# A nanobody against a Lachnospiraceae phospholipase C/D domain protein

The target was a phospholipase C/D domain-containing protein from Lachnospiraceae, possibly a single domain of it. Its site spanned several helices and loops.

Target sequence: MPFTMIHLHVAMRAAGSKTEKKEEFLLGSIAPDAVHYLPDYTSSYKCRSHLLPDGIPWGTCEGRNNELWEENIRKFVAQWAGVVEKDFILGYAVHLLTDLFNNVHVWTPLRSGGLVDTSQGMESVYHRESVRMNTYLTCQMTERDGFREALEKAEPLSIPGIIGIPEIVKMRQHDLAFMYESKEVPDIHMNQYCTLEKTEWLIREASDYAAGVLGL

Starting nanobody (VHH): EVQLVESGGGLVQPGGSLRLSCAASGFNINNYAMSWVRQAPGKGLEWVATIWPGIGFTDYVDSVKGRFTISRDNAKKSLYLQMNSLRAEDTAVYYCAARYLFDYFSDSPKTYRGQGTLVTVSS

Co-folded model of the target and the binder:
């Protein structure tokens, strides 16, 4: 699944210059993963924050369940965009559509095709390369500094029953600290699954998909 | 391969203090959410405190706020719980727990928990 920097790039490309409240839009685009900062976190929290169909374990959504997942996201926007700040809700939806796109076009083919060793769980080559790519993108100062500035200014919001302000604030502060921290630029040359070319493709195609679904 | 070993428990009077330690081996705690959880006699597990990876924010259950301080030393691979102004209600077995912060593939993230150390607060 894509990390913070990919989600920010997708959101910015999809509609970042067109939104009235860009800061809340970008904060929304990272908010669904904030559930990781719940002390009692289980993957059911992630399935709920990402609006997966009931009973589908994280990372296993396939077939018609992907269509239901997209329908859940459309219903979410219809339900909440008039109640909670619209640009935050749209950013939230862009994140979910990016994860859905990545699930269909990247993750499911790798997993079901036996193209990646998942027996290591969090230690898989795909996971390690995704972390390395997130660090590489964070070293791109122009984009990093723009994202950092927007996230600092954003007003955090909650969506009742889905995501709360405390976890969003914790994740934002963690991501900002990571962006401020001095880093060596990682060598991504040897990446097999999360290459620069594939990352650029993912950002372009997921942003076009999300913009199309949301009418952006 | 992964071990968490708690120490520092004991008998203490109400109003007293104890410092719990947890030594981690077999992994780097820098990327883990590190927590203390406790189990009072005849009760279920209760989350007490968490220190988050990276910037080190801390969270506490309301009943210990202002009395307990969670901290860590990444170089020593150790987690600590400073417990002040102890009350009889704090009597429990205290466990060190670690959870990998990110969840990419699993139904639940991998978690690790030690064997615990007993704290008894009694006059």
């Amino acid at each position: 699944m894509p990390f913070t920097m990919i989600h920010l790039h997708v959101a910015m490309r999809a509609a970042g210059s067109k939104t009235e409240k860009k800061e809340e839009f970008l904060l929304g685009s990272i908010a669904p993963d904030a559930v990781h900062y719940l002390p009692d976190y289980t993957s059911s929290y992630k399935c709920r924050s990402h609006l997966l169909p009931d009973g589908i374990p994280w990372g296993t959504c396939e077939g018609r369940n992907n269509e239901l997942w997209e329908e859940n996201i459309r219903k979410f926007v219809a339900q909440w965009a008039g109640v909670v700040e619209k640009d935050f809700i749209l950013g939230y939806a862009v994140h979910l559509l990016t994860d859905l796109f990545n699930n269909v076009h990247v993750w499911t083919p790798l997993r079901s095709g036996g193209l990646v060793d998942t027996s290591q769980g969090m230690e898989s080559v795909y996971h390690r390369e995704s972390v390395r790519m997130n660090t590489y993108l964070t070293c791109q100062m122009t984009e990093r500094d723009g994202f950092r500035e927007a996230l600092e200014k954003a007003e955090p919001l909650s969506i009742p029953g889905i995501i709360g302000i405390p976890e969003i604030v914790k994740m934002r502060q963690h991501d900002l600290a990571f962006m401020y921290e001095s880093k060596e630029v990682p060598d991504i040359h040897m990446n097999q699954y999360c290459t620069l070319e594939k990352t650029e493709w993912l950002i372009r195609e997921a942003s076009d998909y999300a913009a199309g679904v949301l009418g952006l | 391969e992964v071990q968490l070993v708690e120490s520092g428990g004991g008998l203490v009077q109400p109003g007293g203090s104890l410092r719990l330690s947890c030594a981690a081996s077999g992994f780097n705690i820098n990327n883990y959410a590190m927590s203390w959880v406790r189990q009072a006699p005849g009760k279920g597990l209760e989350w007490v405190a968490t220190i988050w990876p990276g910037i080190g924010f801390t969270d506490y259950v309301d009943s210990v706020k202002g009395r307990f301080t969670i901290s860590r030393d990444n170089a020593k691979k150790s987690l600590y719980l400073q417990m002040n102004s102890l009350r009889a209600e704090d009597t429990a077995v205290y466990y060190c727990a670690a959870r990998y912060l990110f969840d990419y593939f699993s139904d639940s993230p991998k978690t690790y928990r030690g064997q615990g150390t007993l704290v008894t607060v009694s006059s």

All structures were modeled, so every effect on binding is a prediction rather than a measurement. Numbering runs sequentially along each chain, not by an antibody scheme. Each variant came from the best design so far, called the parent.

## CDR3 and CDR2 at the target surface

The swap Y104K replaced a CDR3 tyrosine that lay against target Phe3 and His127 and hydrogen-bonded through its backbone to Trp58. The complex was predicted to form less readily. No reliable pose emerged; perhaps flexible, charged lysine could not reproduce the ring's packing.

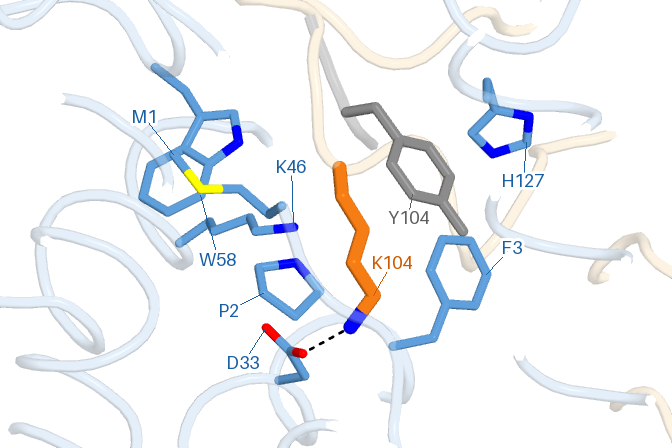
Y104K near target Phe3, Trp58 and His127, with the old side chain gray, the new one orange and target residues blue. The close-ups each come from a single predicted structure, whose polar contacts are dashed; the text counts only contacts that most of the models share.

I55G and F102Y changed CDR2's Ile55, which rested on target Gln173, and CDR3's Phe102, which grazed target His36 and Met122. The modeled hold was looser than the parent's, and the placement uncertain. Glycine may have given up useful packing, but neither swap was tested alone.

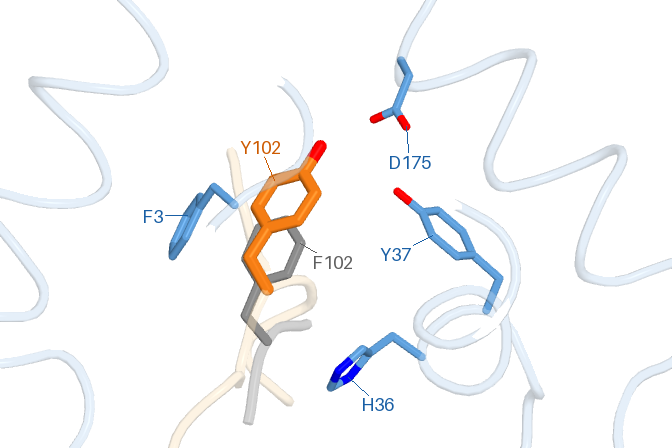
F102Y beside target Phe3, His36 and Tyr37.

R99V replaced a CDR3 arginine that hydrogen-bonded to the backbone of target His36 and Leu38 and leaned on Tyr41. The predicted verdict was a severely impaired binder. It found no dependable pose, probably because valine's short, nonpolar side chain cannot make those bonds.

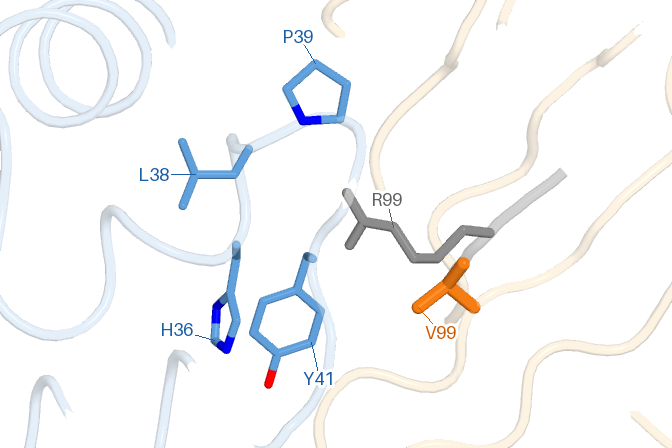
R99V beside target His36, Leu38 and Tyr41.

F57R in CDR2 came with Y100S and P109L in CDR3. Binder Phe57 had touched target Gln173, Tyr100 target Met122 and His127, and Pro109 target Tyr41. The complex was expected to form less readily, and its geometry was unresolved. Losing two packing rings was a plausible cause.

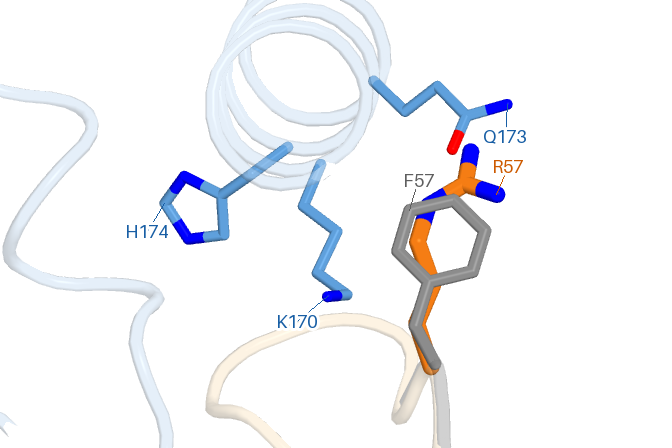
F57R near target Lys170, Gln173 and His174, with the variant laid onto the parent's pose.

S108T added a methyl group to CDR3's Ser108, which only brushed target Ser43. The predicted hold was neither firmer nor looser, and the parent stayed. Threonine made no lasting contact, suggesting that the methyl had little to act on.

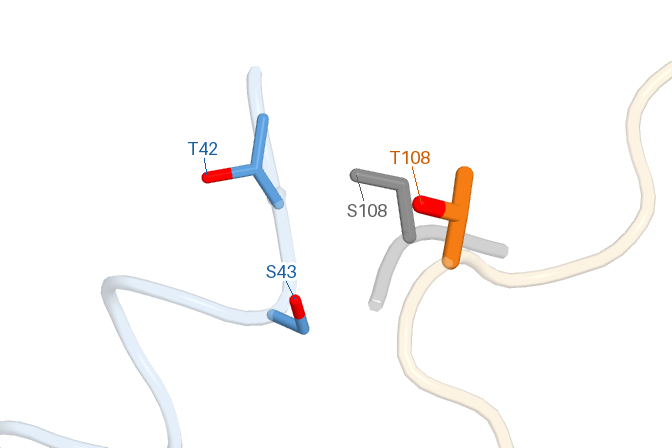
S108T near target Thr42 and Ser43.

S106N altered another CDR3 serine, in faint contact with target Ser43 and Trp58. The computed verdict was a roughly equivalent binder, which was not kept. Asparagine skimmed target Trp58, Gly59 and Trp107 in a shifted pose. The binder gained packing on target Met122, Glu123 and His174, while its Asp103 lost packing on target Tyr41, so the changes may have canceled out.

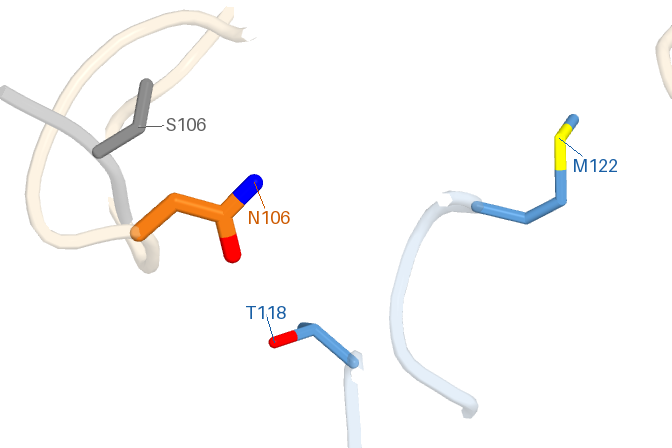
S106N near target Thr118 and Met122.

F57H, Y100I and D107G replaced the rings lying on target Gln173, Met122 and His127, plus a CDR3 aspartate that grazed target Ser43. The complex was predicted to form less readily, with no clear pose. Both variants changing binder Phe57 and Tyr100 had fallen behind, hinting that at least one ring mattered.

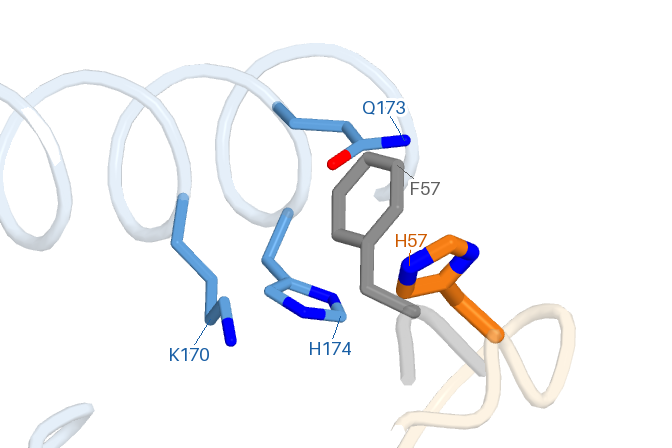
F57H beside target Lys170, Gln173 and His174.

## The middle of CDR3 and the neighboring loops

F105Y added a hydroxyl to CDR3's Phe105, which sat against target Trp107, Gly121 and Ser124. The modeled hold was firmer, and this variant became the parent. Tyrosine packed against target Met1, Trp58, Gly59, Trp107 and Tyr126, and hydrogen-bonded to target Asn102 and the Met1 backbone. This region apparently suited a ring with a polar tip.

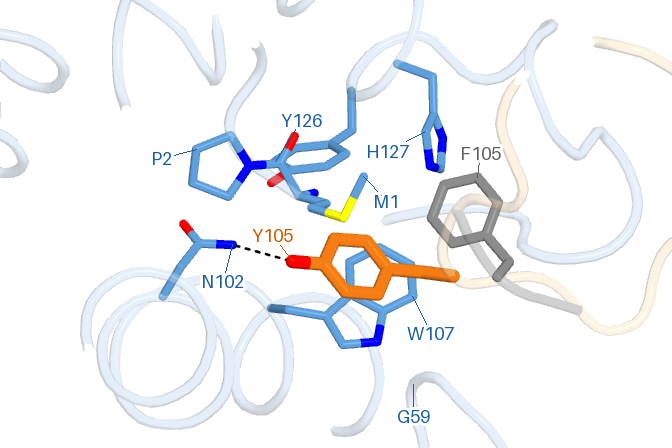
F105Y among target Met1, Asn102, Trp107 and Tyr126.

N31D and F102Y changed CDR1's Asn31, which had no stable target contact, and binder Phe102, by then resting on target Phe3 and His36. The predicted verdict was an improved binder, and both swaps were carried forward. Binder Asp31 remained unengaged, Tyr102 lay on target His36, and binder Asp107 gained a backbone-to-backbone hydrogen bond with target Thr118. Credit could not be divided, though the result cast suspicion on I55G in the earlier pairing.

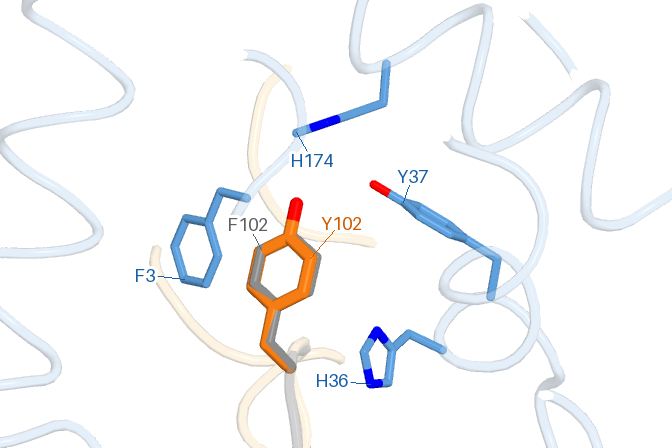
F102Y near target Phe3, His36, Tyr37 and His174.

W52D and G54K in CDR2 accompanied Y105F. Binder Trp52 had covered target Tyr37, Leu38 and Pro39, while Gly54 had no regular partner. In this parent's model, binder Tyr105 lay against target Trp58, Gly59, Thr60, Trp107, Arg111 and Thr118, without its earlier hydrogen bonds. The complex was predicted to form far less readily.

In a shifted pose, binder Asp52 hydrogen-bonded to target His174 and formed a salt bridge with target Lys170, which binder Asp59 lost. Lys54 found no steady partner, and Phe105 kept target Trp107 but moved toward Tyr126 and His127. The new polar contacts seemingly could not make up for the lost tryptophan and hydroxyl.

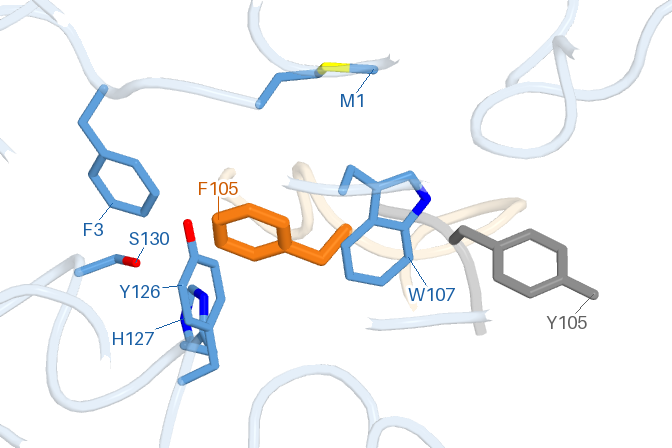
Y105F near target Trp107, Tyr126 and His127, with the parent laid onto the new pose.

D103Y and S106A changed two polar CDR3 residues. Asp103 had hydrogen-bonded to target Tyr41 and Ser43 and, through its backbone, to His36 and Lys46; binder Ser106 had bonded to the backbone of target Thr118. The computed hold was far looser, with no trustworthy pose. A bulky ring and a methyl group probably could not sustain that network.

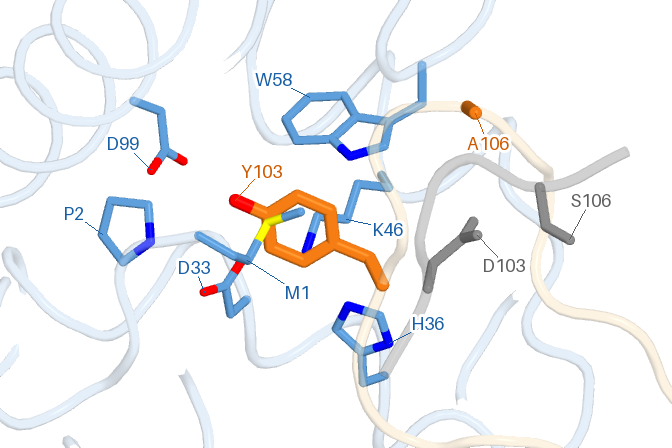
D103Y and S106A near target His36, Lys46 and Trp58.

T50M, L101P and Y105W came next. CDR2's Thr50 had grazed target Pro39, CDR3's Leu101 had rested on target His36 and Tyr37, and Tyr105 had occupied the patch around target Trp107. The predicted verdict was an impaired binder. Met50 still only grazed target Pro39, Pro101 scarcely reached target His36, and Trp105 met target Asp99, Asn102, Asn103, Trp107 and Tyr126. The pose moved, taking binder Trp52 off target Leu38 and Pro39. Proline's rigidity or tryptophan's bulk may have displaced the loop.

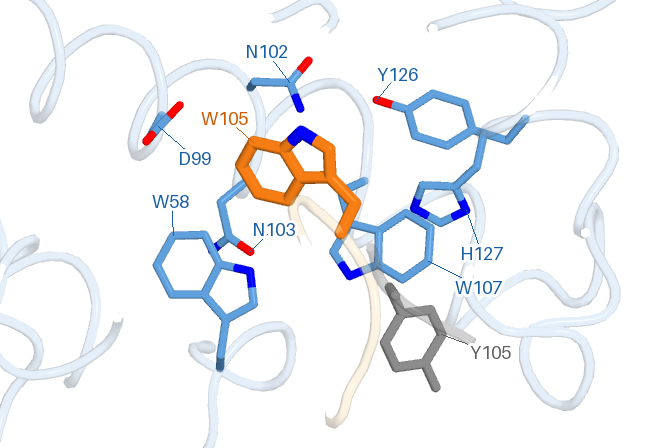
Y105W near target Asn102, Trp107 and Tyr126, with the parent laid onto the new pose.

W52Y and Y105F trimmed the binder rings on target Tyr37 through Pro39 and around target Trp107. The complex was expected to form less readily. Tyr52 packed only on target Tyr37, hydrogen-bonding to its backbone, and Phe105 touched target Trp107, Tyr126 and His127. CDR3 lost hydrogen bonds to target Ser43 and Thr118. Reduced coverage at either position could explain the decline.

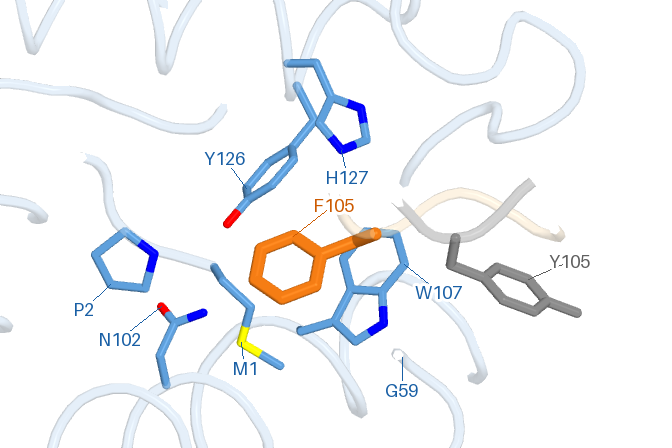
Y105F beside target Trp107, Tyr126 and His127.

## The flanks of CDR3 and nearby positions

A33V in CDR1 joined S108A and T111I in CDR3. Of the old residues, only Ser108 steadily engaged the target, hydrogen-bonding to its Ser119 backbone. The predicted hold was firmer, making this the new parent. Ala108 merely brushed target Ser119, and Val33 and Ile111 made no lasting contact. Binder Trp52 gained a hydrogen bond to the backbone of target His36, while binder Leu101 lost its packing on that histidine. These contacts did not clearly explain the gain.

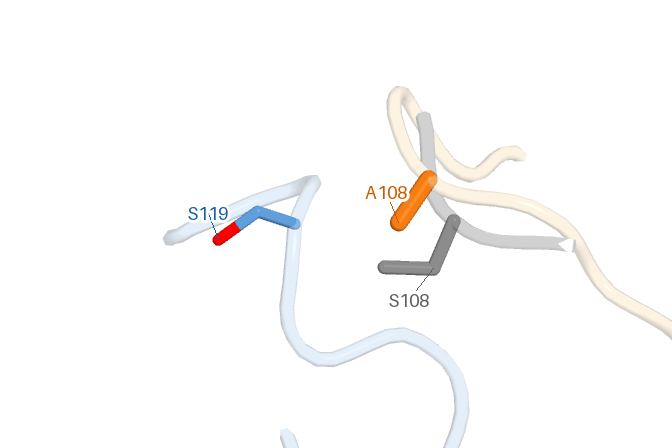
S108A beside target Ser119.

L101Y, Y104F and D107Y all fell in CDR3. Leu101 had touched target Tyr37, Tyr104 had covered target Gly121, Met122 and His127, and Asp107 had hydrogen-bonded to target Thr118. The computed verdict was a greatly impaired binder. In an altered pose, Tyr101 hydrogen-bonded to target Tyr37 and His174, Phe104 met target Phe3, His36 and Met122, and Tyr107 left target Thr118 for Ser43 and Thr60. Binder Tyr105 lost target Thr60 and Arg111. The added bulk may have forced CDR3 out of a better arrangement.

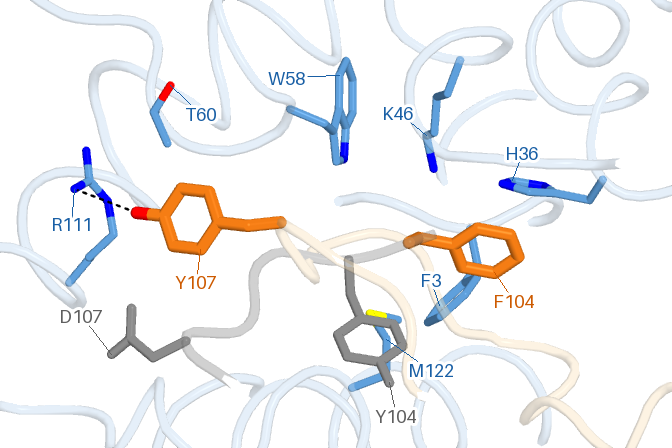
Y104F and D107Y near target Phe3, His36, Thr60 and Met122.

G54T and R99V replaced a CDR2 glycine that skimmed target His174 and the arginine still engaging target Tyr41 and the His36 backbone. The modeled hold was far looser, and no convincing pose appeared. Since R99V alone had done similar damage, losing arginine was the likely cause.

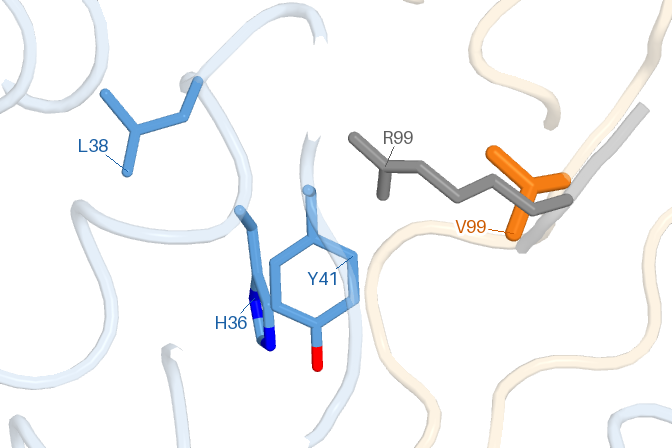
R99V near target His36, Leu38 and Tyr41.

## The whole interface

The best design carried N31D, A33V, F102Y, F105Y, S108A and T111I. It was predicted to bind far better than the start, with a confidently modeled interface.

Final sequence: EVQLVESGGGLVQPGGSLRLSCAASGFNINDYVMSWVRQAPGKGLEWVATIWPGIGFTDYVDSVKGRFTISRDNAKKSLYLQMNSLRAEDTAVYYCAARYLYDYYSDAPKIYRGQGTLVTVSS

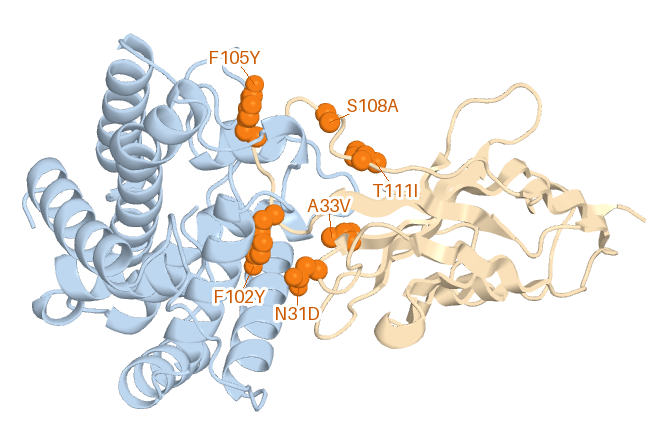
The final complex, with the target pale blue, the binder pale orange and side chains that differ from the start as orange spheres.

The predictions favored an interface carried mainly by CDR3. Its polar anchors were Arg99, reaching the target's His36 backbone, Asp103 at target Tyr41 and Ser43, and Ser106 and Asp107 at target Thr118. Its tyrosines supplied packing: Tyr100 and Tyr104 around target Met122, Tyr102 on target Phe3 and His36, and Tyr105, the only gain traced to a single swap, beside target Trp107. In CDR2, they favored broad Trp52 over target Tyr37 through Pro39, with hydrophobic Ile55 and Phe57 against the helix bearing target Gln173.

They argued most directly against valine at binder position 99 and lysine at 104. Combined swaps also cautioned against shrinking 52, 55, 57 or 100, putting proline at 101, crowding 101, 103 or 107 with rings, or exchanging Tyr105 for phenylalanine or tryptophan.